Tuning a minibinder against a Rieske protein

The starting design was an 86-residue helical minibinder that rested its third and fourth helices, and the loop between them, against a Rieske 2Fe-2S domain-containing protein from a Nitrospinaceae bacterium. All structures and effects described here came from computation, not measurement.

Target sequence: MPPPPEQKVEKLSIPVNQIPLGSSLVVDLQGSPVIVIHIEEGFAAFSAVCTHLGCIVKWARDEKFFKCPCHAGFFDAKGNVISGPPPEPLHAIPIEVRDETIVFV

Starting design: QHFKNVEDLIKRIEELIEEGKLSKKQLREGKKLLEDLKEDRELAKILLNVINDMNEDRKRMGMPPISLEESFESFNKHFKWMRKNR

Predicted structure:
């Protein structure tokens, strides 16, 4: 049995059907939590780490915003701050859709 | 803390206002939020669920419930954003 491939460099990919329209999925990208959302414009990904104090954001699917539980911080679908104490946007993570699969580029 | 419905949330904010311990800014922001919650019940329900969900997450993290009075301004801006983006 060959050893598993180098896990720390693995090309994380997500079949598009794992994230229905309006949904989100949090994945571990090389030790960092990344949230991928499916909106009408397609897929977008951001660091899930709130820019205020590092809490993990959640996506409100029907209302199309991110929320941070720690100090009532809110971000829009582009990761920009709507309100609350976060000093800057969520960090955008580049992705592409290839062969019905979301890949991190 | 869990709010059963929008009326519960409104009542709690009214109690905070009546206690007389809010800063001038908190009082102004609290009254503004109260008006919006009473005027738009669909958006009020969304905010209610957001607050309850945040309190659930905070409980799992060992944190007290979110301070409504310290959050009024953020909730007001969020409410305006939701109104513009509905």
């Amino acid at each position: 049995m060959p050893p598993p491939p180098e896990q720390k460099v693995e090309k994380l990919s997500i079949p598009v059907n794992q994230i229905p329209l309006g949904s989100s999925l949090v994945v571990d990208l090389q030790g960092s939590p990344v949230i991928v959302i499916h909106i009408e414009e397609g897929f977008a990904a951001f660091s899930a780490v709130c820019t205020h104090l590092g809490c993990i954001v959640k996506w409100a699917r029907d209302e199309k915003f991110f929320k941070c539980p720690c100090h009532a911080g809110f971000f829009d679908a582009k990761g920009n701050v709507i309100s609350g104490p976060p000093p800057e946007p969520l960090h955008a993570i580049p992705i592409e859709v290839r062969d019905e699969t979301i890949v991190f580029v | 803390q869990h709010f059963k419905n929008v009326e519960d949330l409104i009542k709690r904010i009214e109690e905070l206002i009546e206690e007389g311990k809010l800063s001038k800014k908190q009082l102004r922001e609290g009254k503004k939020l109260l008006e919006d919650l009473k005027e738009d019940r669909e958006l009020a329900k969304i905010l209610l669920n957001v607050i309850n969900d945040m309190n659930e997450d905070r409980k799992r993290m060992g944190m007290p419930p979110i301070s409504l009075e310290e959050s009024f301004e953020s909730f007001n801006k969020h409410f305006k954003w939701m109104r513009k983006n509905r």

The binder's Val50, Phe75, His78 and Trp81 covered a strand surface built around the target's Phe65 and Phe74. Binder Asp53 formed salt bridges with target Lys58 and Lys67, and binder Asp57 also paired with that Lys58. Binder Met54, Arg58, Met63 and Ile66 lined the target stretch from Pro69 to Ala72, while binder Ser74 hydrogen-bonded to target Ala72, Ser83 and Gly84. Each step made swaps in the current lead, the best design up to that point.

The first step tried Phe75Tyr/Lys77Arg, and the variant was predicted to bind far worse. Tyr75 still lay against target Ala72 and Phe74, and Arg77 against target Ser83, so the contacts did not explain the loss. A hydroxyl can be costly in a nonpolar site, but that swap was not tested alone.

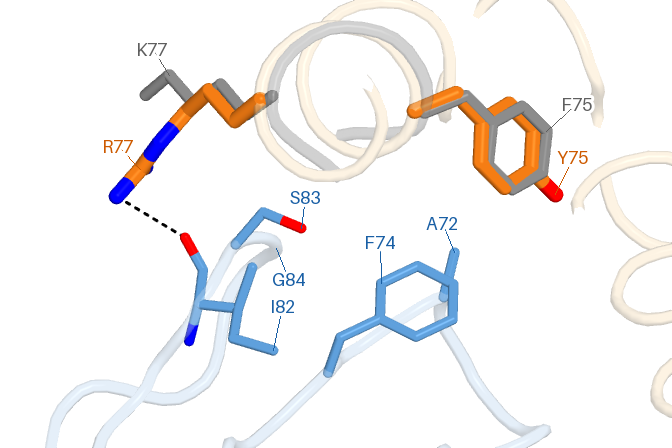
Phe75Tyr/Lys77Arg near target Ala72, Phe74 and Ser83, with old side chains gray, new ones orange and target residues blue. Dashes in these pictures mark polar contacts in a single prediction; the text follows the consensus of the predictions, so the two can differ.

With Ile13Ala/Ile66Leu in the sequence, predicted affinity was higher. Position 13, in the first helix, had no steady target contact before or after. In the loop, Ile66 had leaned on target His71, whereas Leu66 only grazed target Pro69 through Ala72. Meanwhile binder Met54 gained contact with target Lys67, and binder Met61 with target Pro69. The binder may have settled more snugly, though neither swap could be credited alone. This variant became the current lead.

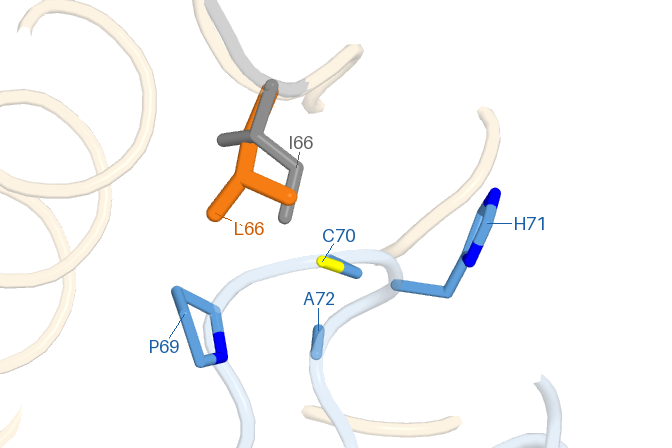
Ile66Leu beside target Pro69, Cys70, His71 and Ala72.

Modelled binding under Val50Gln/Met61Glu was badly impaired. Both swaps fell in the third helix. Val50 had touched target Phe65 and Phe74; Gln50 kept the former and hydrogen-bonded to target Lys67, but left Phe74. Glu61 gave up methionine's contact with target Pro69. The new hydrogen bond apparently could not repay the lost nonpolar contact.

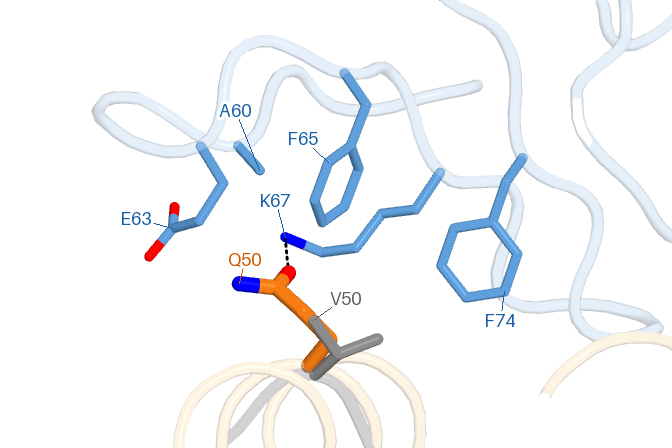
Val50Gln among target Phe65, Lys67 and Phe74.

Next came Met54Asp/Trp81Ser, and computed affinity worsened sharply. Met54 had spanned target Lys67, Pro69, Ala72 and Phe74, while Trp81, in the fourth helix, had covered target Phe65, Asp76 and Ile82. The variant could not be placed reliably on the target, plausibly because small polar groups had replaced large hydrophobic ones.

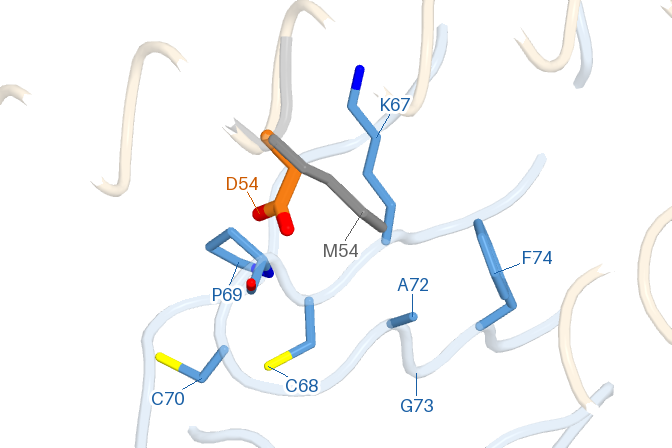
Met54Asp, overlaid on the earlier pose, near target Lys67, Pro69, Ala72 and Phe74.

The Asp53Gln/Asp57Gly complex was expected to be much less tight than that of the current lead. These swaps removed the carboxylates that had paired with target Lys58 and Lys67, and no trustworthy pose emerged. Lost charge pairing was a likely cause, although glycine could also have loosened the helix.

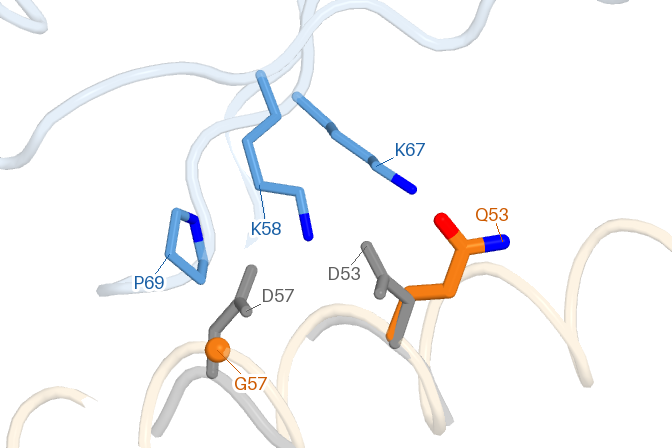
Asp53Gln/Asp57Gly, overlaid on the earlier pose, near target Lys58, Lys67 and Pro69.

Introducing Ser71Lys/His78Asp was a major setback for predicted binding. In the fourth helix, Ser71 had merely brushed target Ala72, but His78 had rested on target Phe65 and Phe74. The variant's position was uncertain. Aspartate there would have had to shed water against aromatic rings, which is generally expensive.

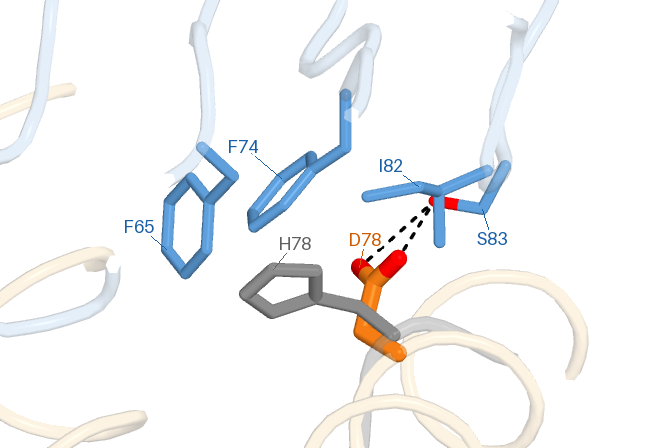
His78Asp near target Phe65, Phe74 and Ile82.

The Phe75Ala/Lys77Leu variant was predicted to bind far more weakly, and it found no dependable orientation. Alanine probably left a gap where the ring of Phe75 had met target Ala72 and Phe74. The part played by Leu77, replacing the lysine beside target Ser83, could not be separated.

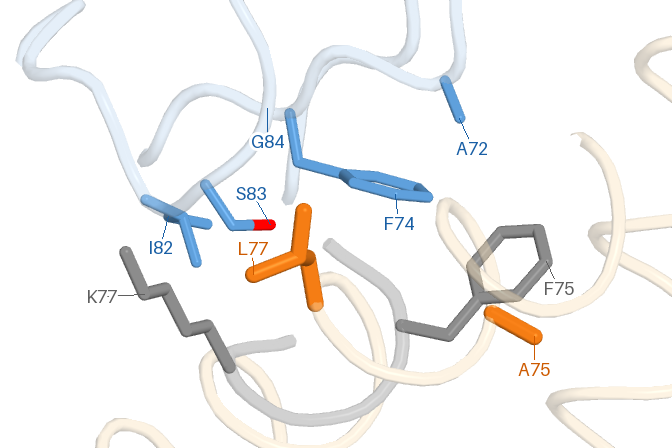
Phe75Ala/Lys77Leu, overlaid on the earlier pose, near target Ala72, Phe74 and Ser83.

Once Arg58Gln/Lys77Gln was in place, expected affinity was much lower. Gln58 still touched target Pro69 but lacked the arginine's hydrogen bonds to the backbone of target Pro69 and Cys70. Gln77 stayed against target Ser83. Binder Met61 also slipped off target Pro69, and binder Trp81 off target Asp76. Arginine's long reach and hydrogen-bond donors seemed well suited to holding this target loop.

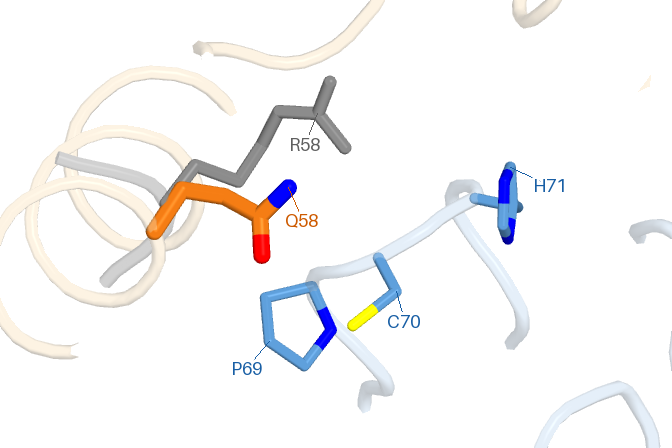
Arg58Gln beside target Pro69, Cys70 and His71.

Under Asp53Met/Leu66Phe, modelled binding was severely impaired, and the arrangement of the complex was unclear. Methionine could not form salt bridges with the target lysines, and phenylalanine brought a bulky ring to a position that had only skimmed the target around His71. Either could have contributed.

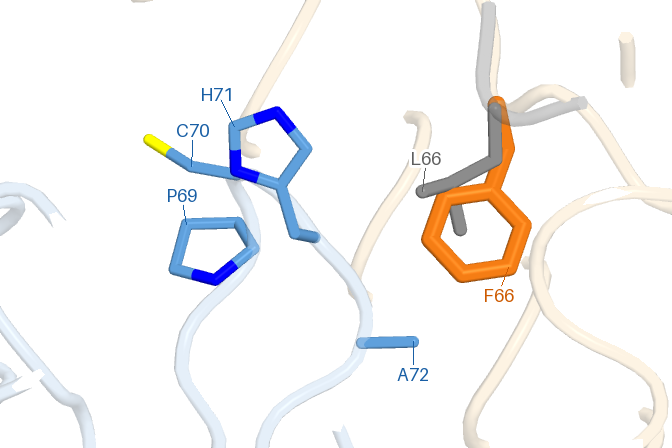
Leu66Phe beside target Pro69, Cys70, His71 and Ala72.

The following step made Leu66Pro/Met82Tyr, and computed affinity fell steeply. Pro66 made no lasting target contact. In the fourth helix, Tyr82 met target Glu63, whereas methionine had grazed target Phe65. Binder Met54 lost target Lys67 and Phe74, and binder Asp57 no longer packed against target Lys58. Proline's rigid backbone may have shifted the neighboring third helix.

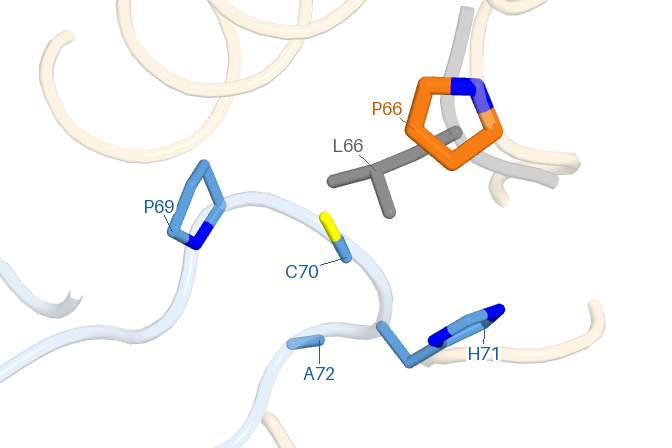
Leu66Pro beside target Pro69, Cys70, His71 and Ala72.

The Val50Tyr/Asp53Gln complex was predicted to be far weaker than that of the current lead, with no well-defined pose. Tyrosine may have crowded target Phe65 and Phe74, where the compact valine had fitted, while glutamine again removed the charge facing target Lys58 and Lys67.

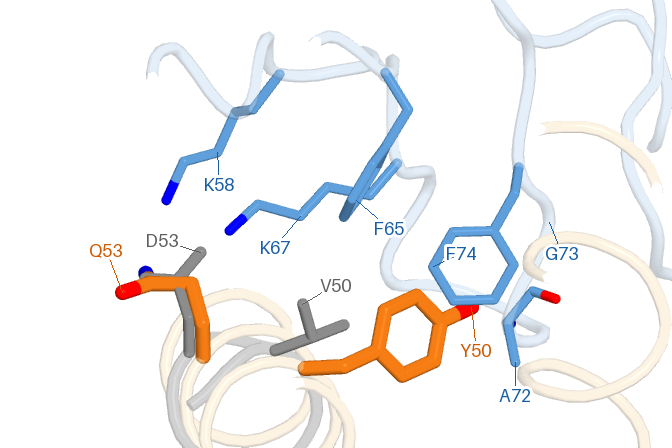
Val50Tyr/Asp53Gln, overlaid on the earlier pose, near target Lys58, Phe65, Lys67 and Phe74.

Val50Ala/Ser74Trp proved a large setback for expected binding, and the variant could not be positioned with confidence. Alanine offered less surface to the target's phenylalanines. Tryptophan discarded the small hydroxyl that had suited the site among target Ala72, Ser83 and Gly84, and was probably too large for it.

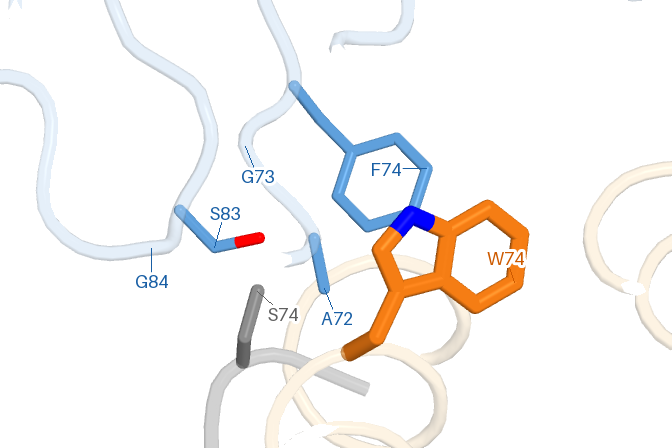
Ser74Trp, overlaid on the earlier pose, near target Ala72, Ser83 and Gly84.

The Phe75Leu/His78Arg variant was computed to bind much worse and lacked a credible pose. Both original residues had touched target Phe74. Leucine kept the hydrophobic character but not the flat ring, and arginine brought length and charge to a largely nonpolar surface.

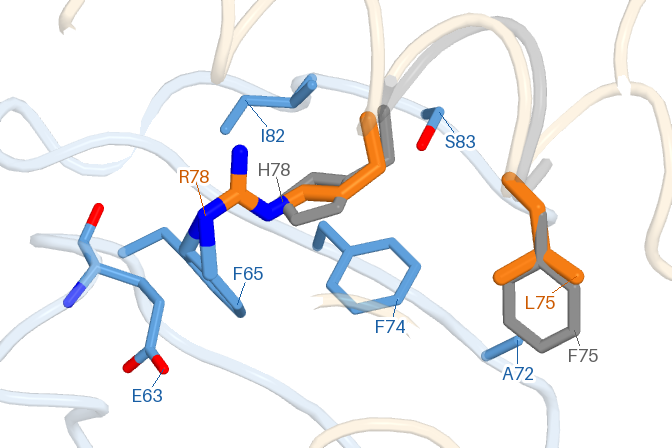
Phe75Leu/His78Arg near target Phe65, Ala72 and Phe74.

With Asp53Glu/Leu66Ile, predicted affinity was far lower. Glu53 paired with target Lys67 but no longer with target Lys58. The restored Ile66 rested on target His71 and Ala72, and binder Met54 lost its contact with target Lys67. This suggested that side-chain length mattered at position 53 as well as charge, though undoing the earlier loop swap may have shared the cost.

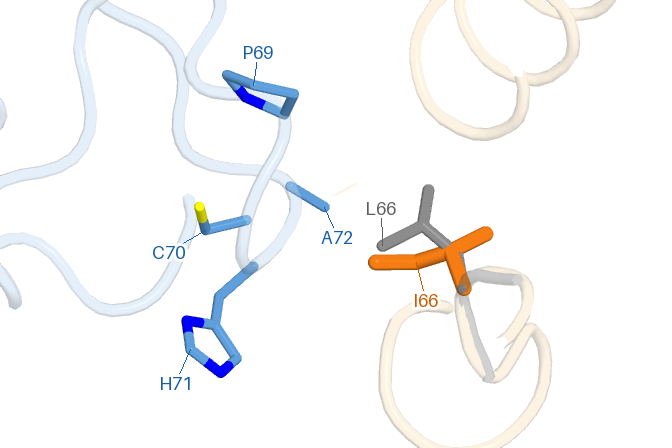
Leu66Ile beside target Pro69, Cys70, His71 and Ala72.

Modelled binding under Asp53Ala/Phe75Ser was greatly weakened, and no reliable complex was obtained. The swaps took away both the charge facing the target lysines and the ring lying on target Ala72 and Phe74, probably undermining the grip of each helix at once.

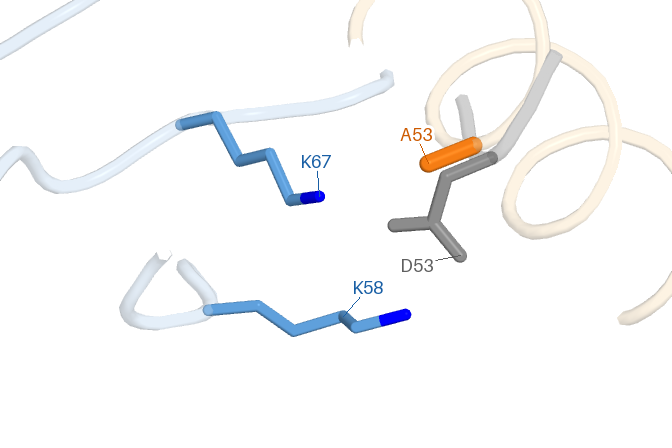
Asp53Ala, overlaid on the earlier pose, near target Lys58 and Lys67.

Then came Asp57Val/Leu66Pro, and computed affinity dropped heavily. The binder adopted a different pose, with Val57 against target Val26, Val27 and Asp28, where aspartate had met target Lys58 and Pro69. Pro66 again had no steady partner. The lost salt bridge may have helped to fix the original orientation.

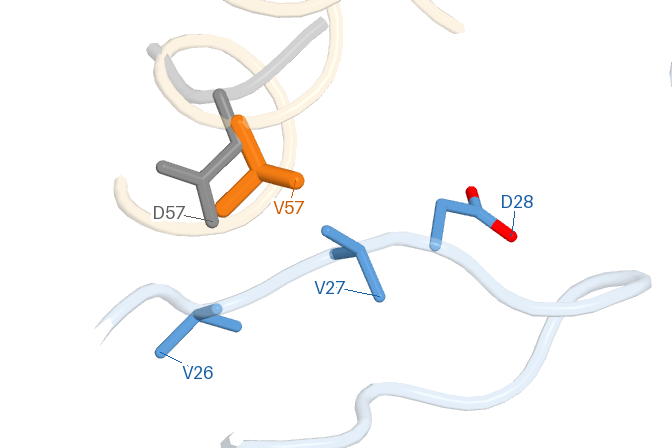
Asp57Val near target Val26, Val27 and Asp28, with the earlier binder overlaid on the new pose.

The Asp53Ile/Leu66Glu complex was expected to be far looser than that of the current lead, and its geometry remained uncertain. Isoleucine offered the target lysines no countercharge, while glutamate put an acid beside target Pro69 through Ala72, where uncharged leucine had been accommodated.

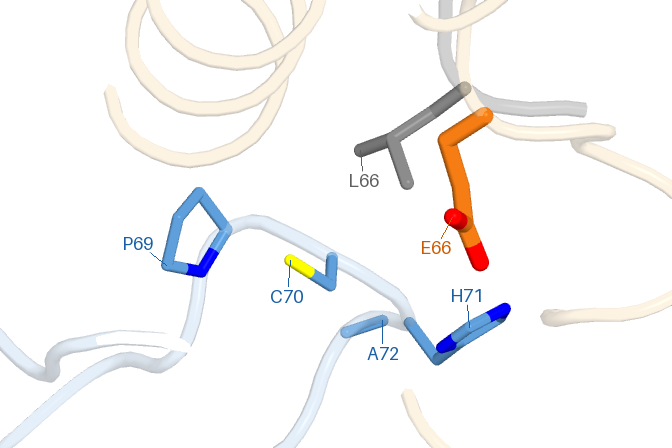
Leu66Glu beside target Pro69, Cys70, His71 and Ala72.

Introducing Lys32Gln/His78Ile was an improvement for predicted binding. Position 32, in the second helix, had no steady target contact in either form. Ile78 kept histidine's contacts with target Phe65 and Phe74 and also reached target Ile82. Binder Met82 settled onto target Phe65, although binder Met61 left target Pro69 and binder Trp81 left target Asp76. A branched hydrocarbon plausibly suited this patch better than histidine or the charged residues tried earlier, but Gln32 could also have helped. This variant became the current lead.

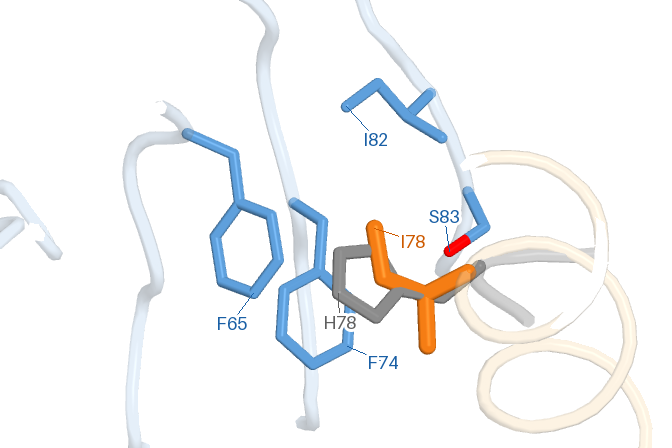
His78Ile among target Phe65, Phe74 and Ile82.

That design, carrying Ile13Ala/Lys32Gln/Ile66Leu/His78Ile, was the best overall. It was predicted to bind far better than the start, through a confidently modelled interface in which Leu66 now lay against target His71 and Ala72.

Final design: QHFKNVEDLIKRAEELIEEGKLSKKQLREGKQLLEDLKEDRELAKILLNVINDMNEDRKRMGMPPLSLEESFESFNKIFKWMRKNR

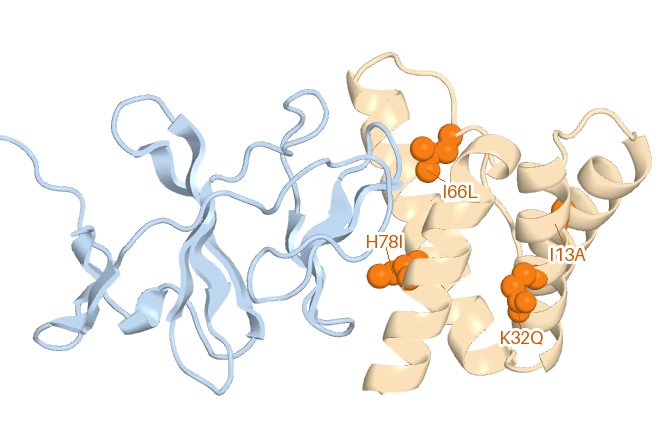
The final complex, with the target pale blue, the binder pale orange and side chains differing from the start shown as orange spheres.

Since every step paired its swaps, the preferences of single positions remained inferences. The predictions favored well-fitted hydrophobic cover for the target's Phe65, Ala72, Phe74 and Ile82, supplied by binder Val50, Met54, Phe75, Ile78 and Trp81. They favored aspartates at binder positions 53 and 57, facing the target lysines, and leucine at loop position 66. They also favored binder Arg58 for hydrogen bonding to the backbone of target Pro69 and Cys70, and a small serine at binder position 74, near target Ser83 and Gly84. They argued against putting charge into the hydrophobic cluster, shrinking or enlarging its side chains, neutralizing the aspartates, and placing proline at position 66. Even conservative changes, such as tyrosine at 75 or glutamate at 53, appeared only in variants predicted to bind far worse.